The target is a DUF5615 family PIN-like protein from Bacteroidota. Its binding site combines an exposed strand near the C-terminus with a neighboring helix that carries both hydrophobic and acidic side chains.

Target sequence: MKILFDQNISFRLVNRVKDIFPLAHQVREVGIENFSDREIWLYAQKENYIIVTFDSDFYDFSVIWGQPPKIILIKSFNQTSDNIEGLLRKHLKTIHAFSEDEELACLEIIDRASKK

The starting design is a 93-residue minibinder that pairs its first strand with the target's strand and rests its first and third helices against the target's helix.

Starting sequence: NLKRIIKIRFYRFKGLNPKEIVEALMEHLIEYIDEILEEIDNPEAARELDRVFERARREVKARNFTEDQKEEIRLMFKGVRDEIEAIAEEFRQ

Backbone model:
């Protein structure tokens, strides 16, 4: 599967997950860092990427226009590369099943800290 | 003490008509508010967020959206989500 990480996801993470996502790129790596969210969505559709993002705008695009592309939305209180890498590795089987499903459009991974 | 909560959700969005789009976006708002209230646990925040949600619900139920208004629906819900986040930030401080 081809993964496109939005620009808020660091190059450090992208490099560290090449073992599980060898075709992964970040938006700056493919030269689209100045694209609107809609333009990134259309680029991913054309180039057969799954978008991994922190931005709920991609959930909204998925609701309205469906897949392709598939969207992985990460909602985490801790967006450090170490934490996001851990989430991706922990749910790798789920991500693979998602990528292979012909009807699923969006996978939401929620990682929250709650008081008490 | 902080408790870590991890949830996984899958969504199928295939050929949704405007009514189904509104339903999906309303459900997502409810889930977002519930997440905020688990974090904040404040009755005043709950009242403020309920007021915003009920206003949005009433506004969309007064409308019959057409297929050419899907982007208008998206922008309306984005505005509501932004207002909810602004309220959440107020109570986090």
């Amino acid at each position: 599967m081809k993964i496109l990480f939005d620009q808020n996801i660091s190059f450090r993470l992208v490099n560290r997950v090449k073992d599980i996502f060898p075709l992964a790129h970040q938006v700056r790596e493919v030269g689209i860092e100045n694209f609107s969210d809609r333009e990134i969505w259309l680029y991913a559709q054309k180039e057969n990427y799954i978008i991994v993002t922190f931005d709920s705008d991609f959930y909204d695009f998925s609701v309205i226009w469906g897949q392709p592309p598939k969207i992985i939305l990460i909602k985490s209180f801790n967006q450090t590369s170490d934490n996001i890498e851990g989430l991706l590795r922990k749910h790798l089987k789920t991500i693979h099943a998602f990528s292979e499903d012909e009807e699923l459009a969006c996978l939401e991974i929620i990682d929250r800290a709650s008081k008490k | 003490n902080l408790k870590r909560i991890i949830k996984i959700r899958f969504y199928r969005f295939k050929g949704l008509n405007p009514k189904e789009i509104v339903e999906a976006l309303m459900e997502h708002l409810i889930e977002y508010i519930d997440e905020i209230l688990e974090e904040i646990d404040n009755p005043e925040a709950a009242r403020e967020l309920d007021r915003v949600f009920e206003r949005a619900r009433r506004e969309v139920k007064a409308r019959n959206f057409t297929e050419d208004q899907k982007e208008e629906i998206r922008l309306m819900f984005k505005g509501v989500r932004d207002e909810i986040e602004a309220i959440a930030e107020e109570f986090r401080q």

Every structure and outcome here is a computed prediction, and no binding was measured.

## Mutant 1: Phe10Ile and Phe13Tyr

In the binder's first strand, Phe10 touches the target's Thr94, Phe98, Leu104 and Leu107. Phe13, in the following loop, lies against target Tyr59, Ser62, Val63 and Ala105. Predicted binding shows a gain over the starting design, making this the running best.

Ile10 keeps only target Leu104 and Leu107, while Tyr13 hydrogen-bonds to target Tyr59 and still touches Val63. Isoleucine's preference for strands may help, but neither mutation is tested alone.

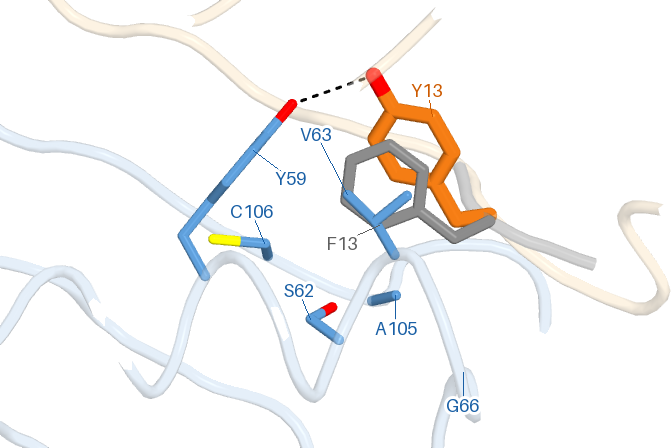
Phe13Tyr near target Tyr59, Ser62 and Val63, with the old side chain gray, the new one orange and target residues blue. Each close-up shows one of several predicted models, with close polar atoms joined by dashes; the text counts only contacts that most of the models share.

## Mutant 2: Tyr13Phe and Leu25Phe

Binder Tyr13 gives up its hydroxyl beside target Tyr59, and first-helix Leu25, which touches target Tyr59, Asp60, Val63 and Ile64, becomes aromatic. Predicted affinity improves, and both mutations are carried forward.

Phe13 regains target Ser62 and Ala105 and adds Cys106, while Phe25 covers much the same surface as leucine. With position 13 back to its original residue, the progress since the start belongs to Phe10Ile and Leu25Phe, perhaps through a closer hydrophobic fit.

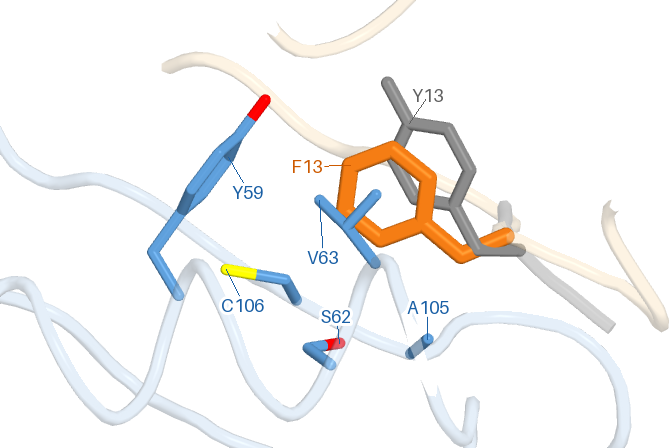
Tyr13Phe beside target Tyr59, Val63 and Ala105.

## Mutant 3: Glu35Tyr and Lys78His

The binder's first-helix Glu35 forms a salt bridge with target Lys75 and touches Arg112. Its third-helix Lys78 pairs with target Asp57. Together the mutations are predicted to impair binding and are dropped.

Tyr35 lies against target Ile110 and Arg112, and His78 hydrogen-bonds to Asp57. Giving up charges that complement the target may cost more than these contacts return.

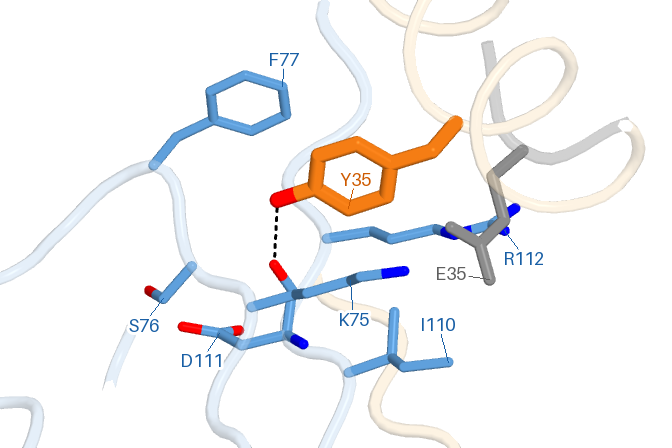
Glu35Tyr among target Lys75, Ile110 and Arg112.

## Mutant 4: Leu16Trp and Glu35Gln

Binder loop residue Leu16 only grazes target Val63, while Glu35 pairs with target Lys75. This mutant's modelled binding falls far below the running best.

Trp16 makes a backbone hydrogen bond with target Ile64, and Gln35 leaves Lys75 for target Ile110 and the Arg112 backbone. Either the bulkier loop or the missing negative charge could be responsible.

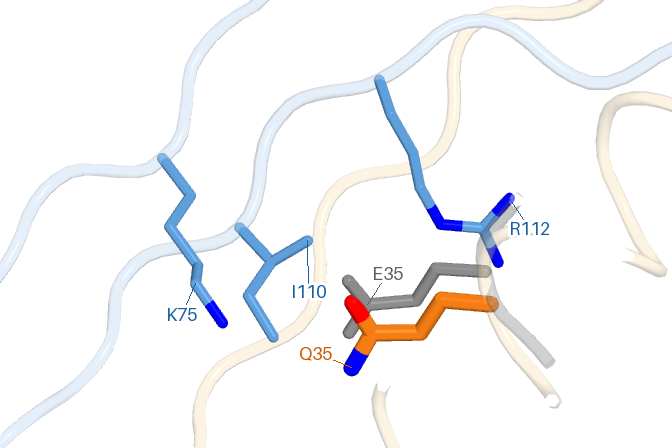
Glu35Gln with target Lys75, Ile110 and Arg112.

## Mutant 5: Arg9Tyr and Tyr11Asn

In the binder's strand, Arg9 holds target Glu108 through both backbone and charge. Tyr11 touches target Tyr59 and Cys106 and hydrogen-bonds to Glu108. When assessed, the mutant is predicted to underperform the running best by a wide margin.

The binder cannot be placed reliably, so its new contacts are unknown. Losing the Tyr11 ring, which spans the target's helix and strand, is a plausible cause.

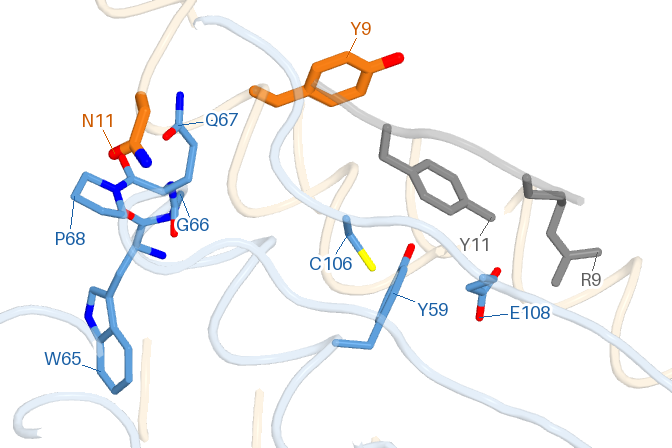
Arg9Tyr and Tyr11Asn overlaid on the earlier pose, with target Tyr59, Cys106 and Glu108.

## Mutant 6: Ile5Trp and Ala24Leu

Binder strand residue Ile5 rests on target Arg112 and Ser114, and first-helix Ala24 brushes target Tyr59 and Val63. The pair is worth a look, because enlarging both weakens predicted binding.

Leu24 reaches Val63, while Trp5 keeps Arg112 but loses Ser114. The large indole may suit this strand position less well than a compact, branched side chain.

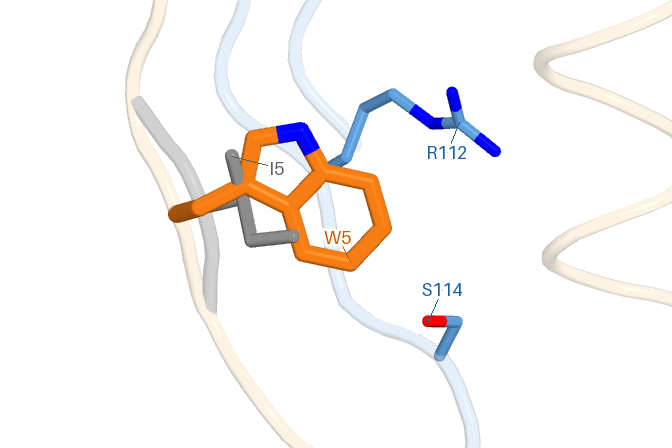
Ile5Trp beside target Arg112 and Ser114.

## Mutant 7: Arg12His and His28Gln

The binder's loop residue Arg12 forms a salt bridge with target Glu103. Its first-helix His28 touches target Tyr59 and hydrogen-bonds to Glu108. The computed result for binding is a large loss relative to the running best.

His12 still touches Glu103 without the salt bridge, and Gln28 retains only Tyr59, which binder Phe25 now leaves. The lost polar interactions probably contribute.

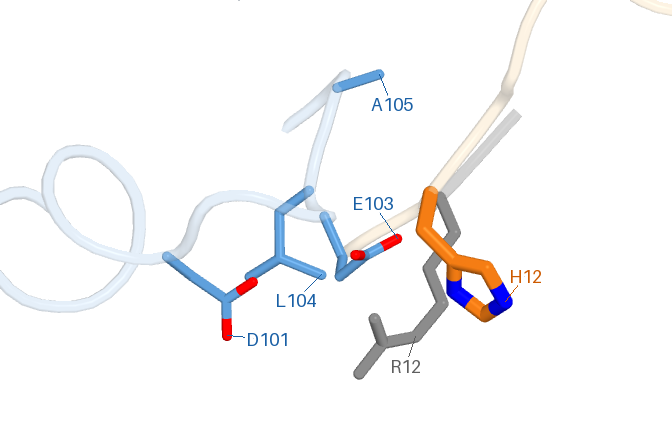
Arg12His near target Glu103 and Leu104.

## Mutant 8: Ile5Ala and Ile21Leu

Binder Ile5 sits against target Arg112 and Ser114, and first-helix Ile21 against target Val63 and Ile64. Expected affinity declines sharply.

Leu21 keeps the same partners, whereas Ala5 retains only its backbone hydrogen bond to Arg112. This suggests that strand pairing needs side-chain support, although a poorer fit at position 21 remains possible.

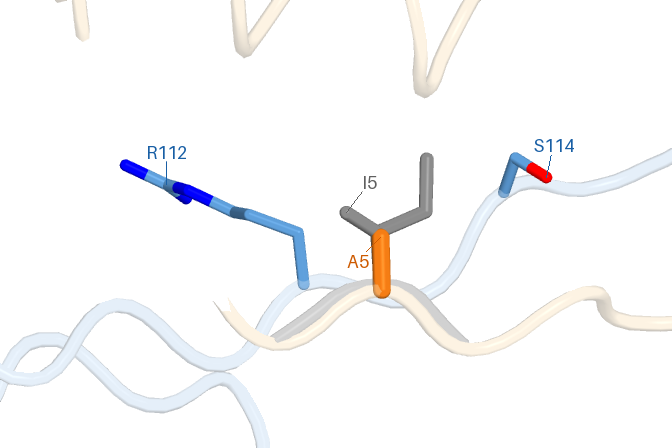
Ile5Ala with target Arg112 and Ser114.

## Mutant 9: Lys7Glu, Ile8Tyr and Arg9Tyr

Binder Lys7 and Arg9 pair with the backbone of target Ile110 and Glu108. Between them, Ile8 touches target His91 and Ile109. These mutations are predicted to impair binding severely.

No dependable arrangement of the complex emerges, so contacts cannot explain the loss. One possibility is that tyrosine is too large for the space Ile8 occupies.

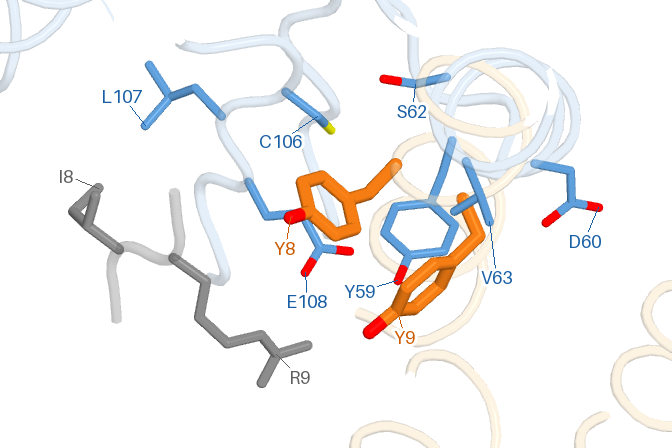
Ile8Tyr and Arg9Tyr overlaid on the earlier pose, with target Tyr59, Leu107 and Glu108.

## Mutant 10: Ile6Tyr, Phe13Asp and Lys78Leu

Binder strand residue Ile6 touches target Asp111, Phe13 covers the patch around target Tyr59 and Val63, and Lys78 pairs with target Asp57. In modelled binding, the mutant greatly underperforms the running best.

Tyr6 adds target Leu87 and Lys90, but Asp13 leaves the patch for target Gln67, and Leu78 has no lasting partner. A carboxylate is probably a poor substitute for a ring here, and the lost salt bridge may add to the cost.

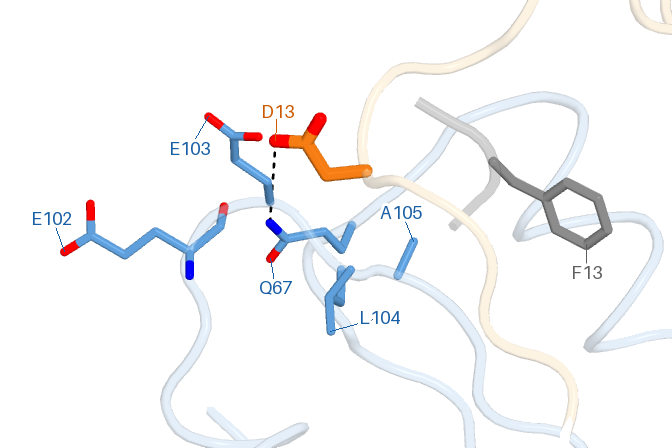
Phe13Asp near target Gln67 and Glu103, with the old binder overlaid on the new pose.

## Mutant 11: Ile5Leu and Glu39Lys

Binder Ile5 contacts target Arg112 and Ser114, while first-helix Glu39 skims target Ala113 through Lys115. On assessment, predicted binding trails the running best.

Leu5 keeps the backbone hydrogen bond but loses the side-chain contacts, and Lys39 merely brushes target Phe77. All three replacements of Ile5 hint that its shape matters, though each comes with another mutation.

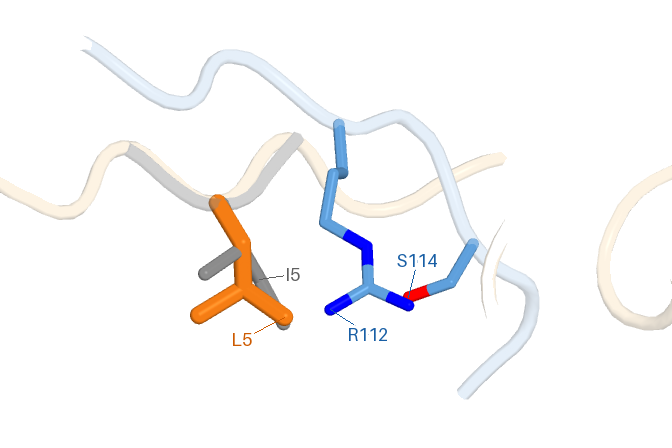
Ile5Leu next to target Arg112 and Ser114.

## Mutant 12: Arg9Met, Glu38Tyr and Lys78Tyr

Binder Arg9, first-helix Glu38 and Lys78 form salt bridges with target Glu108, Arg112 and Asp57, respectively. The combination deserves a look, because it greatly weakens predicted binding.

The binder's placement is too uncertain to read contacts from. Removing complementary charges across the interface all at once may be the cause.

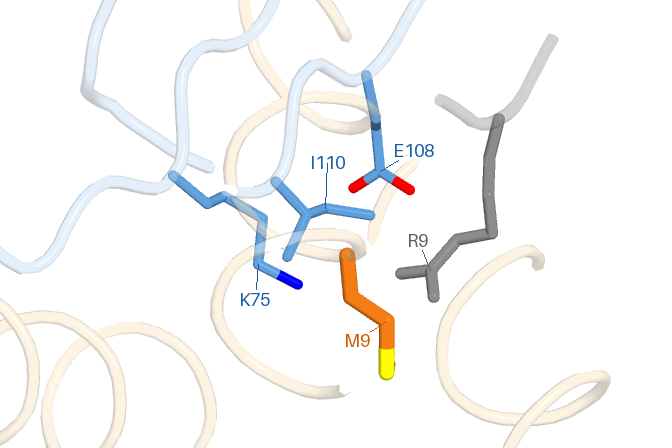
Arg9Met overlaid on the earlier pose, with target Lys75, Glu108 and Ile110.

## Mutant 13: Arg9Tyr and Ile40Glu

Binder Arg9 engages target Glu108 and Ile110, and loop residue Ile40 has a backbone hydrogen bond to target Lys115. Computed binding comes out about level with the running best, which stays in place.

Tyr9 preserves the strand pairing and the Ile110 contact, while Glu40 disengages. The Arg9 salt bridge thus seems dispensable, which points to the accompanying mutations as the likelier trouble in mutants 5 and 9.

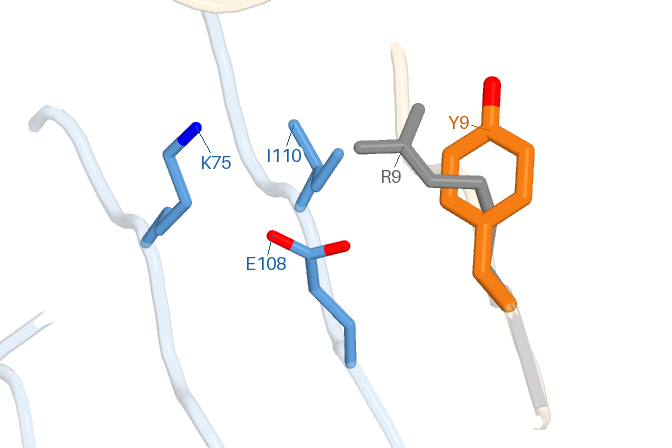
Arg9Tyr beside target Lys75, Glu108 and Ile110.

## Mutant 14: Lys3Arg and Asp34Glu

Binder strand residue Lys3 pairs with the backbone of target Ser114 and touches Lys116. First-helix Asp34 has no regular target partner. Predicted affinity holds steady, and neither mutation is kept.

Arg3 maintains the pairing and hydrogen-bonds to the Lys116 backbone, while Glu34 stays uninvolved. Both swaps preserve charge, which may be why little changes.

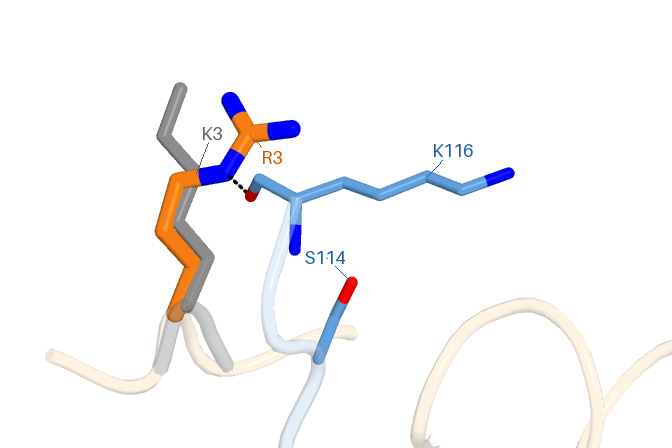
Lys3Arg with target Ser114 and Lys116.

## Mutant 15: Glu27Asn, Ile30Lys and Glu35Asp

In the binder's first helix, Glu27 and Ile30 make no lasting target contact, while Glu35 pairs with target Lys75 and touches Arg112. The mutations are predicted to improve binding, and all three enter the running best.

Asn27 and Lys30 remain off the interface. Asp35 keeps Arg112 but loses the salt bridge, so the contacts do not explain the gain. An effect on the helix itself or on overall charge is possible.

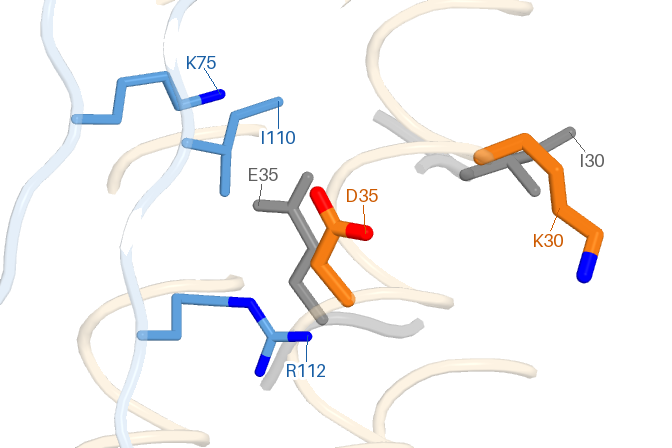
Glu35Asp and Ile30Lys with target Lys75, Ile110 and Arg112.

## Mutant 16: Lys3Arg, Tyr32Ile and Asp34Glu

Binder Lys3 pairs with target Ser114, while first-helix Tyr32 and Asp34 lack steady target partners. Modelled binding parallels the running best, so the mutations are set aside.

Arg3 keeps the backbone bond, Ile32 just reaches target Lys75, and Glu34 remains free. These side chains appear to contribute little.

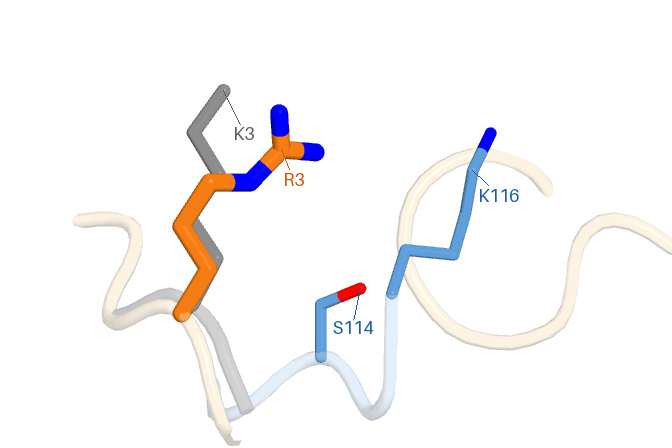
Lys3Arg near target Ser114 and Lys116.

## Mutant 17: Ile10Ala, His28Arg and Asp34Glu

Binder Ile10 touches target Leu104 and Leu107, His28 engages target Tyr59 and Glu108, and Asp34 sits off the interface. Assessed together, the mutations give weaker predicted binding than the running best.

Ala10 loses Leu107, and Glu34 stays free. Arg28 forms a salt bridge with Glu108 but approaches the positive target Lys75, and binder Phe25 loses Tyr59. Repulsion and thinner packing may outweigh the new pairing.

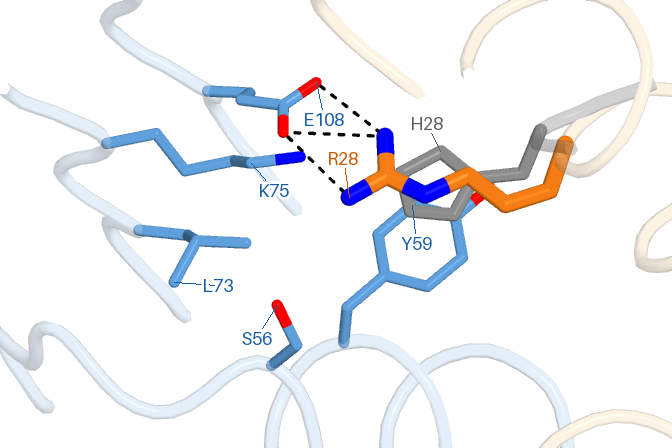
His28Arg among target Tyr59, Lys75 and Glu108.

## Mutant 18: Glu39Tyr and Arg81Leu

Binder Glu39 skims the target's C-terminal stretch. Third-helix Arg81 hydrogen-bonds to target Ser56 and forms a salt bridge with Asp60. This pair merits a look, because it impairs predicted binding.

Tyr39 remains peripheral, and Leu81 only grazes Ser56. The likely cost is that leucine cannot replace arginine's polar interactions on this acidic surface.

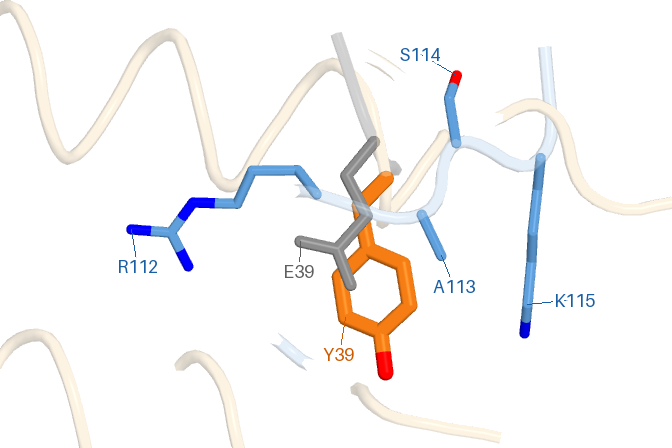
Glu39Tyr beside target Arg112 through Lys115.

## Mutant 19: Phe25Ser and Arg74Lys

Binder Phe25 covers target Tyr59, Asp60, Val63 and Ile64, while third-helix Arg74 forms salt bridges with target Asp57 and Asp60. Predicted binding shows a loss relative to the running best.

Ser25 hardly reaches the target. Lys74 touches target Asp60, Phe61 and Ile64 but forms neither salt bridge. Lost hydrophobic cover and the missing guanidinium group could both contribute.

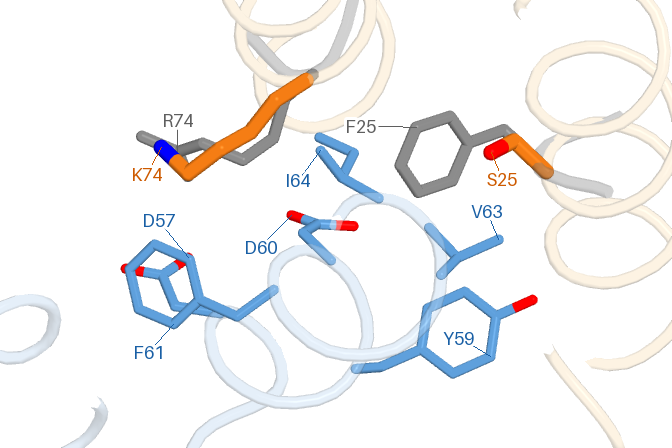
Arg74Lys and Phe25Ser with target Asp57, Tyr59, Asp60 and Val63.

## The final design

The best design is mutant 15, which carries Phe10Ile, Leu25Phe, Glu27Asn, Ile30Lys and Glu35Asp. Its predicted binding is far better than the starting design's, and its interface is modelled with confidence.

Final sequence: NLKRIIKIRIYRFKGLNPKEIVEAFMNHLKEYIDDILEEIDNPEAARELDRVFERARREVKARNFTEDQKEEIRLMFKGVRDEIEAIAEEFRQ

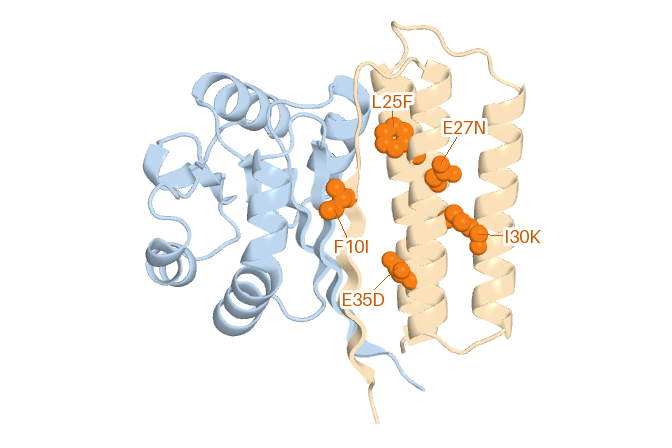
The final complex, with the target pale blue, the binder pale orange and side chains that differ from the start as orange spheres.

## What this target wants

Because mutations come in groups, preferences at single positions are inferences. The predictions favor a binder strand, from position 3 to 11, paired with the target's backbone between Ala105 and Ser114. They favor isoleucine at binder positions 5, 8 and 10, and tyrosine at 11 to reach target Tyr59 and Glu108.

Over the target's Tyr59, Val63 and Ile64, they favor hydrophobic cover from binder Phe13, Ile21 and Phe25. Around that patch, binder Arg74, Lys78 and Arg81 complement target Asp57 and Asp60, Arg12 meets target Glu103, and His28 hydrogen-bonds to target Glu108. An acidic residue fares best at binder position 35, while positions 3, 9, 32 and 34 tolerate some change.

The predictions argue against shrinking or enlarging the strand's isoleucines, replacing interface rings with small polar side chains, and removing the positive charges that face the target's acidic helix.